Antibody edits against the MPN domain of TcpA

The surface this antibody Fv covers is built around a helix near the start of the target chain, flanked by a pair of strands and by a loop that runs into a second helix. The target is the MPN domain of the NAD(+) hydrolase TcpA from Theionarchaea archaeon. All structures and binding effects described here are computed, and none has been measured.

Target sequence: VSISYLALEQIFNDTIGAGEIKVAGLLVGHPVNGGVHIARTIPTSRGTVTYVRISAEEISRAVEELNPGEKIVGWYHSRPGQGVFFSQDDIETHEKCLDFNPYFQALVIDPHQAKYGTPMADCVRFYTVR

Starting design: VH: QVQLQESGPGLVKPSETLSLTCTVSGFSVSDFLWHWVRQAPGKGLEWLGVIAPGGYTLYNTPFTSRLTISVDTSKNQFSLKLSSVTAADTAVYYCARTYNDLFDHWGQGTLVTVSS VL: EIVLTQSPDFQSVTPKEKVTITCRASQSISSRLHWYQQKPDQSPKLLIKHASTLQSGIPSRFSGSGSGTDFTLTINSLEAEDAATYYCQQVYSLPLTFGQGTKLEIK

The predicted pose of the binder on its target:
Amino acid sequence: VSISYLALEQIFNDTIGAGEIKVAGLLVGHPVNGGVHIARTIPTSRGTVTYVRISAEEISRAVEELNPGEKIVGWYHSRPGQGVFFSQDDIETHEKCLDFNPYFQALVIDPHQAKYGTPMADCVRFYTVR
Amino acid sequence: QVQLQESGPGLVKPSETLSLTCTVSGFSVSDFLWHWVRQAPGKGLEWLGVIAPGGYTLYNTPFTSRLTISVDTSKNQFSLKLSSVTAADTAVYYCARTYNDLFDHWGQGTLVTVSS
Amino acid sequence: EIVLTQSPDFQSVTPKEKVTITCRASQSISSRLHWYQQKPDQSPKLLIKHASTLQSGIPSRFSGSGSGTDFTLTINSLEAEDAATYYCQQVYSLPLTFGQGTKLEIK
Repeated sequence: VSISYLALEQIFNDTIGAGEIKVAGLLVGHPVNGGVHIARTIPTSRGTVTYVRISAEEISRAVEELNPGEKIVGWYHSRPGQGVFFSQDDIETHEKCLDFNPYFQALVIDPHQAKYGTPMADCVRFYTVR
Repeated sequence: QVQLQESGPGLVKPSETLSLTCTVSGFSVSDFLWHWVRQAPGKGLEWLGVIAPGGYTLYNTPFTSRLTISVDTSKNQFSLKLSSVTAADTAVYYCARTYNDLFDHWGQGTLVTVSS
Repeated sequence: EIVLTQSPDFQSVTPKEKVTITCRASQSISSRLHWYQQKPDQSPKLLIKHASTLQSGIPSRFSGSGSGTDFTLTINSLEAEDAATYYCQQVYSLPLTFGQGTKLEIK
């Protein structure tokens, strides 16, 4: 998996701008040899402090916004201050997304647990459902 | 009107730490991702690293052991420290902002010379 | 990491000529490439975004093209003020990288 600077910038802006509110969005990109390239995001949802979900309607609208050659390659959500792990709700959301792409990536970010010098890659966790 | 201004000592001794500050006006430092880029005399541009609001950083590979980028939201500034400098670190240092993956605002640059 | 190689390194040109600068990426970067102009003692200035989109306020004599690994910056009728060094930059993947630069001088 590789990620563009634009996608990383978008994820940080979306998650930090929401404070303690959970947000979710879609990862847009394309397959590459040995994995997936994440080129940009489509922010979709703001939830509550404890809950966020991406609806099928939001996915359908995102598909309409794709440029030629783009695919939805995954989703992300934030867990502000709670660490990077995957809940049962995360697994259920990911299973709905697999209907669109069998290589679908799930990404969790915690924007609030950085220490200075923490690599950006360490604030995220990728999850693959078999 | 958006301005970025680098400041810091123009001369640093070998083996010491190069320290620069970028003062931001027109935007909050908390709203964007902030970069350091340098240019050795007569050479091209070299990306050093980025800091996001909240303190997350990414450093270019050669600098991972020596570079620290930090932010001070109360002063609307972000900073660079590069440890264990040599003559190879002599360069003009730029601070910069990205918006939609574009470096759309740059400081004027400050020359830092590493010499005895 | 992605290496960008520009050509030529240096070119001395006459006003009104068409100038072409190339940038080759070590792997496909789609259209995730920007062009910057840097005049002596100044910071870089964005010219072209995403390979071919002209930045607001940049003269229409500048254009960009390409996708994948091969990219071109064109100045269709060179003006004296275009004497500068030009850099390509990729944003396809981290770390961010720049080409080594192409210096244009006026004859």

Binder residues carry H: for the heavy chain or L: for the light chain, and target residues have no prefix. Numbering is sequential along each chain and follows no antibody scheme. Each mutant is compared with the current lead, which is initially the starting design.

Q: In CDR-H3, H:D101 rests against L6, and its backbone hydrogen-bonds to E9. What does H:D101R do?

A: Predicted affinity is lower, so the edit is dropped. The mutant cannot be placed reliably on the target, which leaves its contacts unknown. Arginine might seem a natural partner for the acidic E9, but the existing bond uses the backbone, and the loop may depend on aspartate's size and charge to present it.

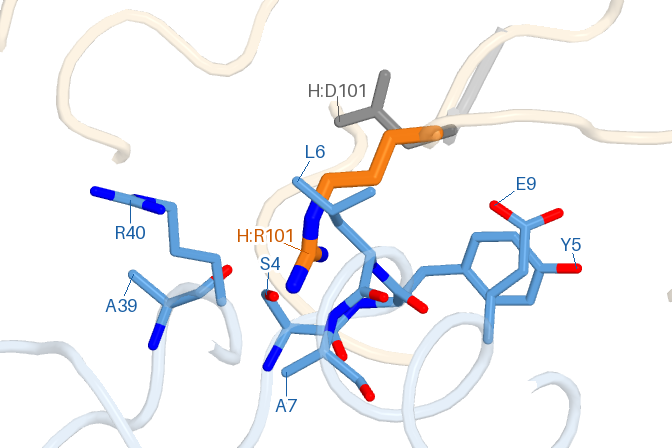
H:D101R overlaid on the earlier design's pose near L6 and E9, with the old side chain gray, the new one orange and target residues blue. The close-ups each come from a single predicted structure, whose polar contacts are dashed; the text counts only contacts that most of the models share.

Q: H:T98, in the same loop, lies against Y5 and hydrogen-bonds to Y5 and E9. How does H:T98K fare?

A: It is expected to hurt badly and is not kept. No trustworthy pose emerges. Threonine is compact and sits right against the target's first helix, so there is probably too little room for a long lysine, however attractive its charge might be to E9.

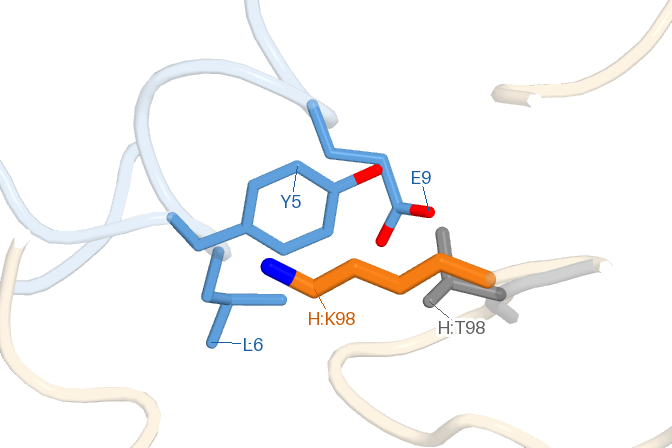
H:T98K laid onto the earlier design's pose, beside Y5, L6 and E9.

Q: H:L33 in CDR-H1 contacts Y5 and E9. What follows from H:L33F?

A: Predicted affinity is higher, and this mutant becomes the current lead. The phenylalanine still meets E9 and now reaches F12 and M120 in place of Y5. Its broad ring likely suits that hydrophobic patch, spanning a gap that leucine leaves open.

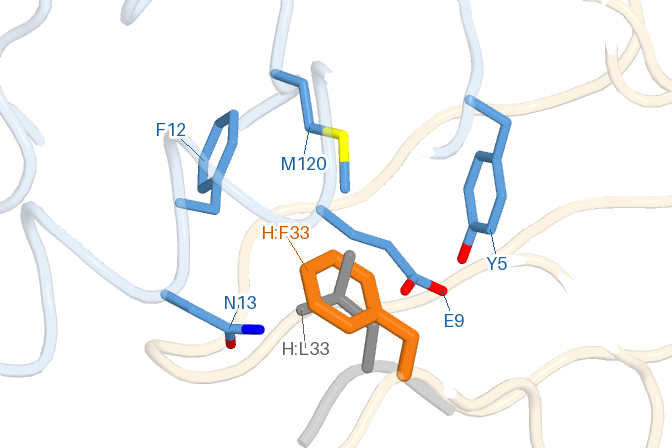
H:L33F among Y5, E9, F12 and M120.

Q: H:D101 touches L6 and offers its backbone to E9. What happens with H:D101S?

A: Predicted affinity is far lower, and aspartate stays. The model gives no dependable arrangement for the complex. Since both small serine and large arginine do poorly, bulk alone is an unlikely explanation. The carboxylate itself may matter, perhaps by holding the loop in shape.

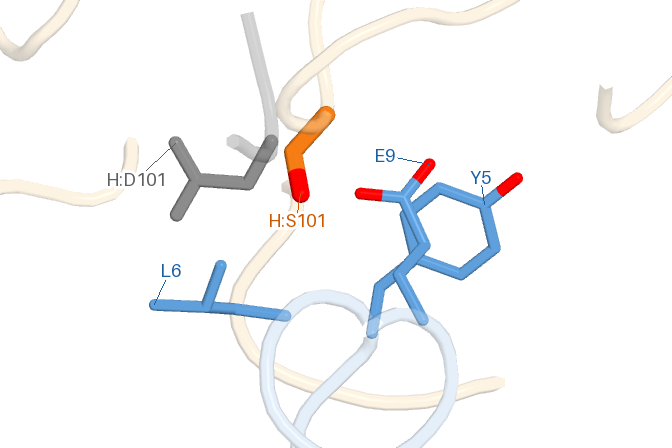
H:D101S with Y5, L6 and E9.

Q: H:Y99 in CDR-H3 only grazes E9. Does H:Y99K make a difference?

A: Predicted affinity is about the same, so the current lead stands. Lysine makes equally marginal contact with E9. The position apparently contributes little, and merely putting a positive charge near an acid does not create a useful salt bridge.

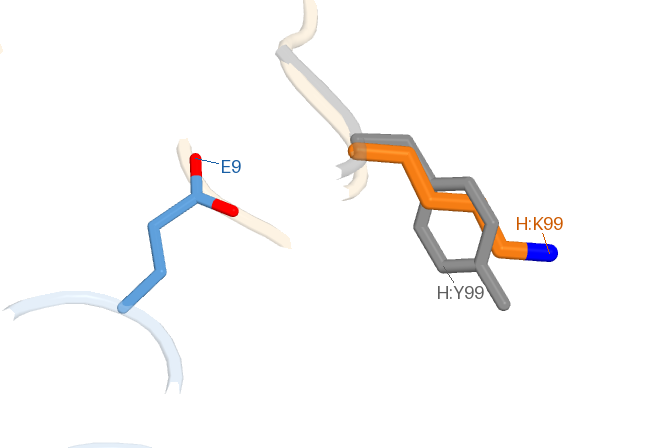
H:Y99K next to E9.

Q: The neighbouring H:N100 hydrogen-bonds to E9 through its backbone. What is the effect of H:N100E?

A: It is expected neither to help nor to hurt, and is not carried forward. The bond to E9 persists, while H:T57 gains a hydrogen bond to the backbone of T118. A main-chain contact can survive a change of side chain, which may be why even an added acid is tolerated near E9.

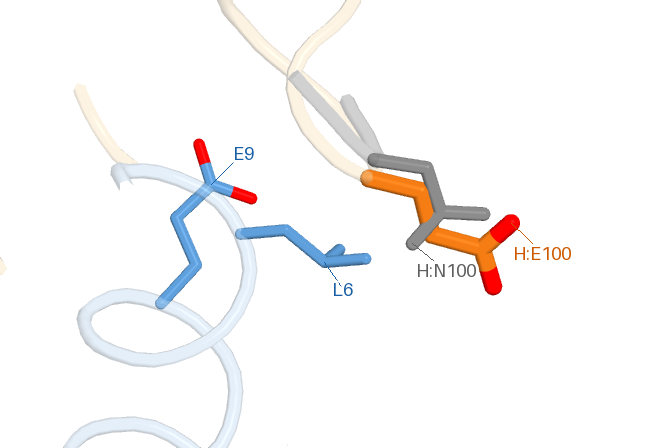
H:N100E alongside L6 and E9.

Q: Starting again from H:N100 and its backbone bond to E9, how does H:N100I compare?

A: This mutant has lower predicted affinity and is set aside. The bond to E9 is still there, so the contacts do not explain the loss. Possibly the loop accommodates a polar side chain more easily than a hydrophobic one that branches close to the backbone.

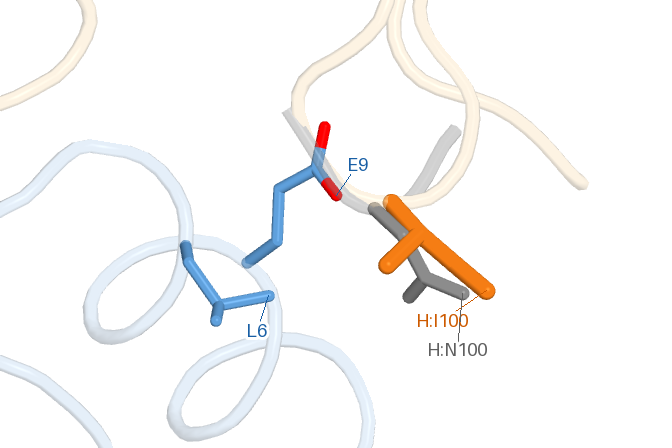
H:N100I alongside L6 and E9.

Q: In CDR-L3, L:Y92 leans on the target's H37 and bonds to it through its own backbone. What does L:Y92L bring?

A: Much lower predicted affinity, so tyrosine is retained. Leucine still touches H37, but the hydrogen bond is gone. Elsewhere, H:F33 gains contact with Y5 and H:Y56 loses a bond to the backbone of the target's H112. The flat ring may seat the loop against the histidine in a way leucine cannot, with effects across the interface.

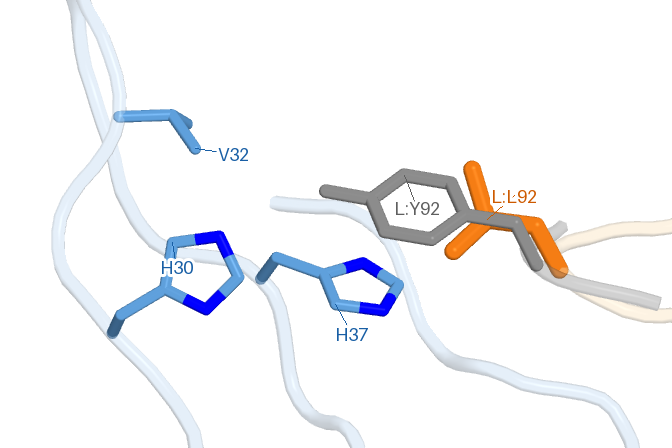
L:Y92L facing the target's H30, V32 and H37.

Q: L:L96, also in CDR-L3, sits against Y5. How does L:L96V turn out?

A: The edit is expected to hurt and is discarded. Valine hardly reaches Y5, and H:D101 loses its backbone bond to E9. Shortening the side chain by a carbon probably loosens the enclosure around the tyrosine ring.

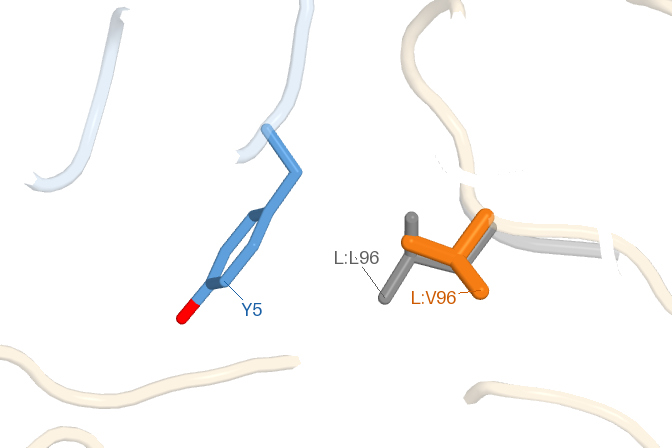
L:L96V beside Y5.

Q: H:T98 contacts Y5 and hydrogen-bonds to both Y5 and E9. What about H:T98N?

A: Predicted affinity is far lower, leaving the current lead in place. The bound arrangement is too uncertain to read. Asparagine can donate and accept hydrogen bonds, so that ability seems insufficient here. Like lysine, it extends further than threonine and lacks its branch at the beta carbon, which suggests a problem of shape.

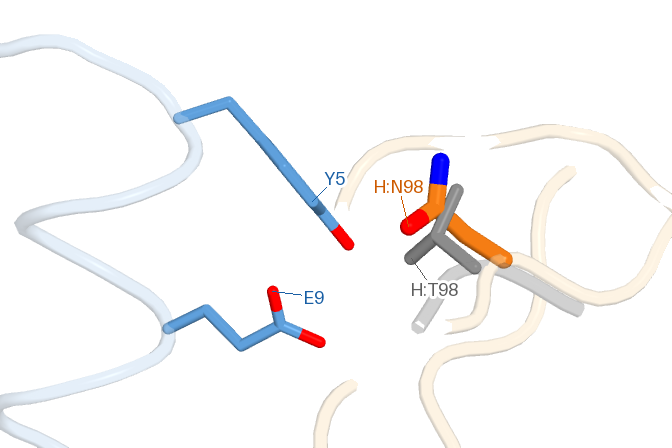
H:T98N with Y5 and E9.

Q: L:R32 in CDR-L1 hydrogen-bonds to the backbone of A39. What results from L:R32D?

A: It is expected to help, and it joins H:L33F in the current lead. Aspartate gives up the bond to A39 and only brushes the target's S4 and H37, so direct contacts do not account for the gain. One possibility is that confining a large, charged arginine here costs more than its hydrogen bond returns.

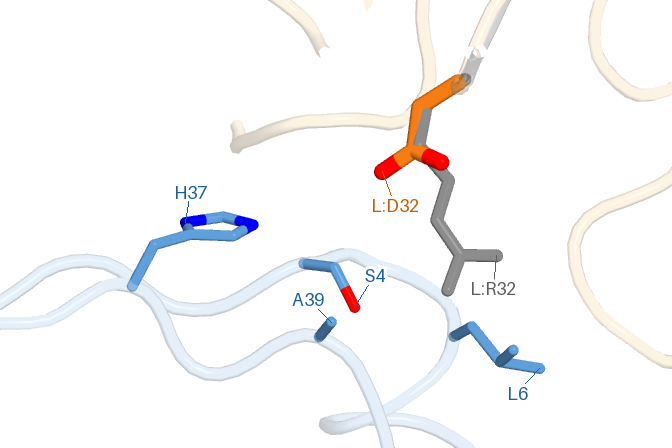
L:R32D near the target's S4, L6, H37 and A39.

Q: H:G55 in CDR-H2 shares a backbone-to-backbone hydrogen bond with G117. Where does H:G55L leave the design?

A: Predicted affinity is essentially unchanged, and glycine stays. Leucine loses that bond and lightly touches A114, while H:Y56 loses its contact with I16 and its bond to the backbone of P111. These interactions appear either to be worth little or to be offset as the loop adjusts.

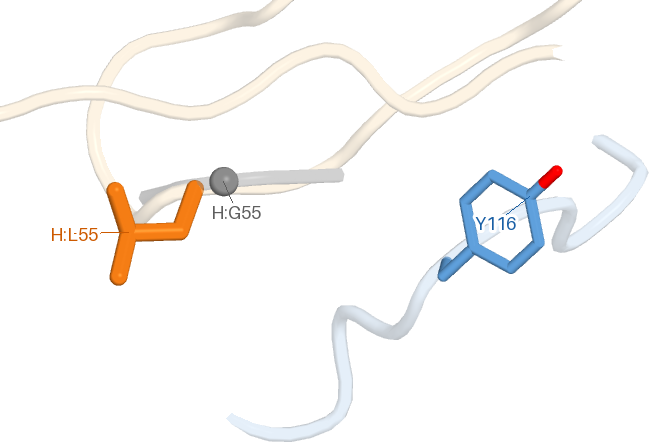
H:G55L shown with Y116.

Q: H:T98 still lies against Y5, with hydrogen bonds to Y5 and E9. What is the outcome of H:T98V?

A: The mutant is roughly level with the current lead in predicted affinity and does not replace it. Valine keeps the Y5 contact without the hydrogen bonds. H:D101 also comes to touch Y5, and H:Y56 parts from I16. Because valine has nearly threonine's shape, the comparison with lysine and asparagine suggests that a small, beta-branched side chain matters more than the hydroxyl.

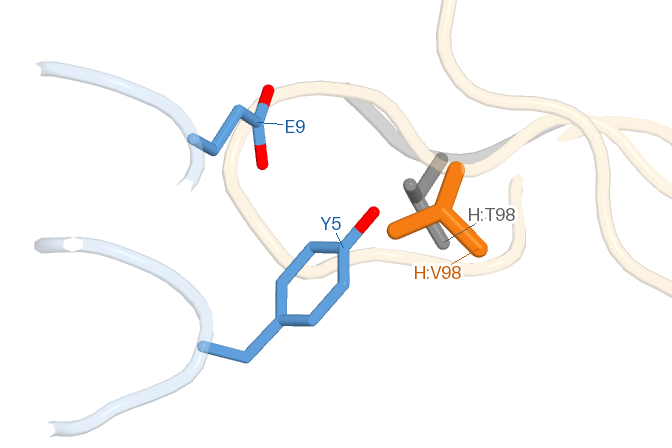
H:T98V with Y5 and E9.

Q: In the current lead, H:F33 rests on E9 and F12. How does H:F33E perform?

A: It is expected to hurt severely, so phenylalanine remains. No reliable complex is obtained. Glutamate would put a negative charge beside E9 and remove the ring that covers F12, so repulsion and lost hydrophobic contact are both plausible causes.

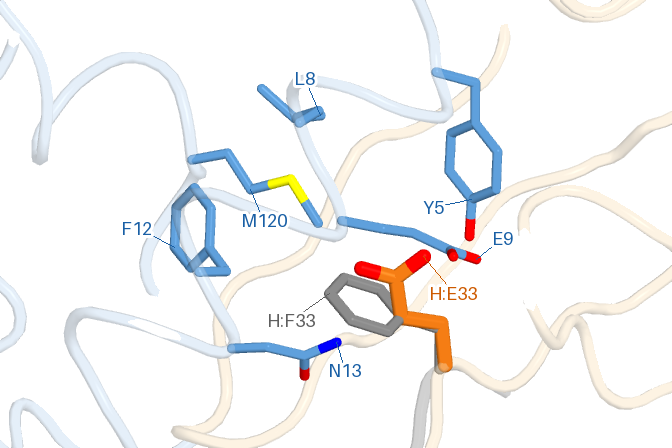
H:F33E superimposed on the earlier design's pose, among Y5, E9, F12 and M120.

Q: H:Y56 in CDR-H2 contacts F12, I16, P111, A114, M120 and C123, and hydrogen-bonds to the backbone of P111. What does H:Y56A do?

A: Predicted affinity is higher, and the edit enters the current lead. Alanine keeps F12, A114 and M120 but gives up the other contacts and the hydrogen bond. Those losses alone cannot explain an improvement. The tyrosine may be crowded in this hydrophobic recess, whereas a methyl group could let the loop settle without strain.

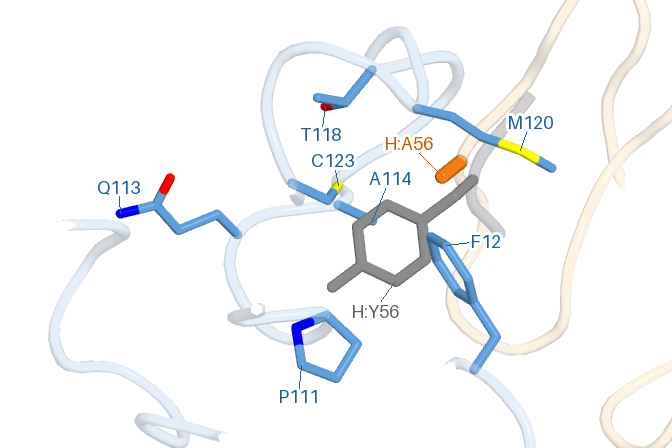
H:Y56A amid F12, P111, A114, M120 and C123.

The best design of the series is H:L33F/H:Y56A/L:R32D, with a confidently modelled interface and a predicted affinity far higher than that of the start.

Final design: VH: QVQLQESGPGLVKPSETLSLTCTVSGFSVSDFFWHWVRQAPGKGLEWLGVIAPGGATLYNTPFTSRLTISVDTSKNQFSLKLSSVTAADTAVYYCARTYNDLFDHWGQGTLVTVSS VL: EIVLTQSPDFQSVTPKEKVTITCRASQSISSDLHWYQQKPDQSPKLLIKHASTLQSGIPSRFSGSGSGTDFTLTINSLEAEDAATYYCQQVYSLPLTFGQGTKLEIK

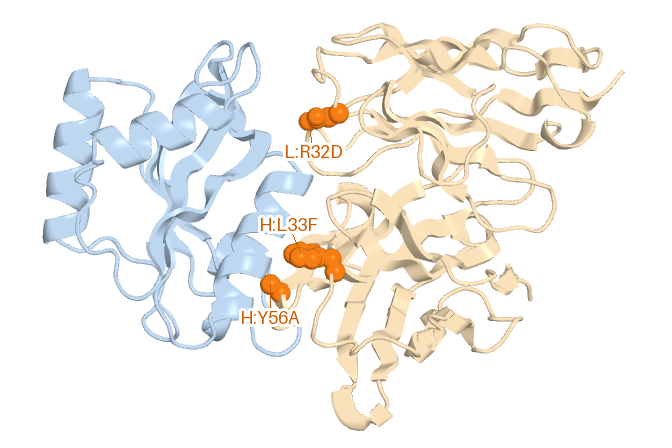
The whole final complex, with the target pale blue, the binder pale orange and the side chains of H:L33F/H:Y56A/L:R32D as orange spheres.

The predictions favor a binder that closely surrounds Y5 and meets E9 with backbone hydrogen bonds from CDR-H3. H:H35, H:T98, H:D101, L:L94 and L:L96 enclose Y5. Of the side chains tried, this region prefers threonine or valine at H:98, aspartate at H:101, a polar residue at H:100 and leucine's full reach at L:96. Against the target's H37, tyrosine is strongly preferred to leucine at L:92.

On the hydrophobic patch of F12 and M120, the predictions favor an aromatic ring at H:33 and a small side chain at H:56, with the backbone of H:T57 pairing with T118 and M120. Aspartate is preferred to arginine at L:32, while H:55 and H:99 tolerate the edits tried. The things to avoid are an acid at H:33, longer side chains at H:98, isoleucine at H:100 and replacing the aspartate at H:101. Positive charges placed in CDR-H3 near E9 bring no predicted benefit.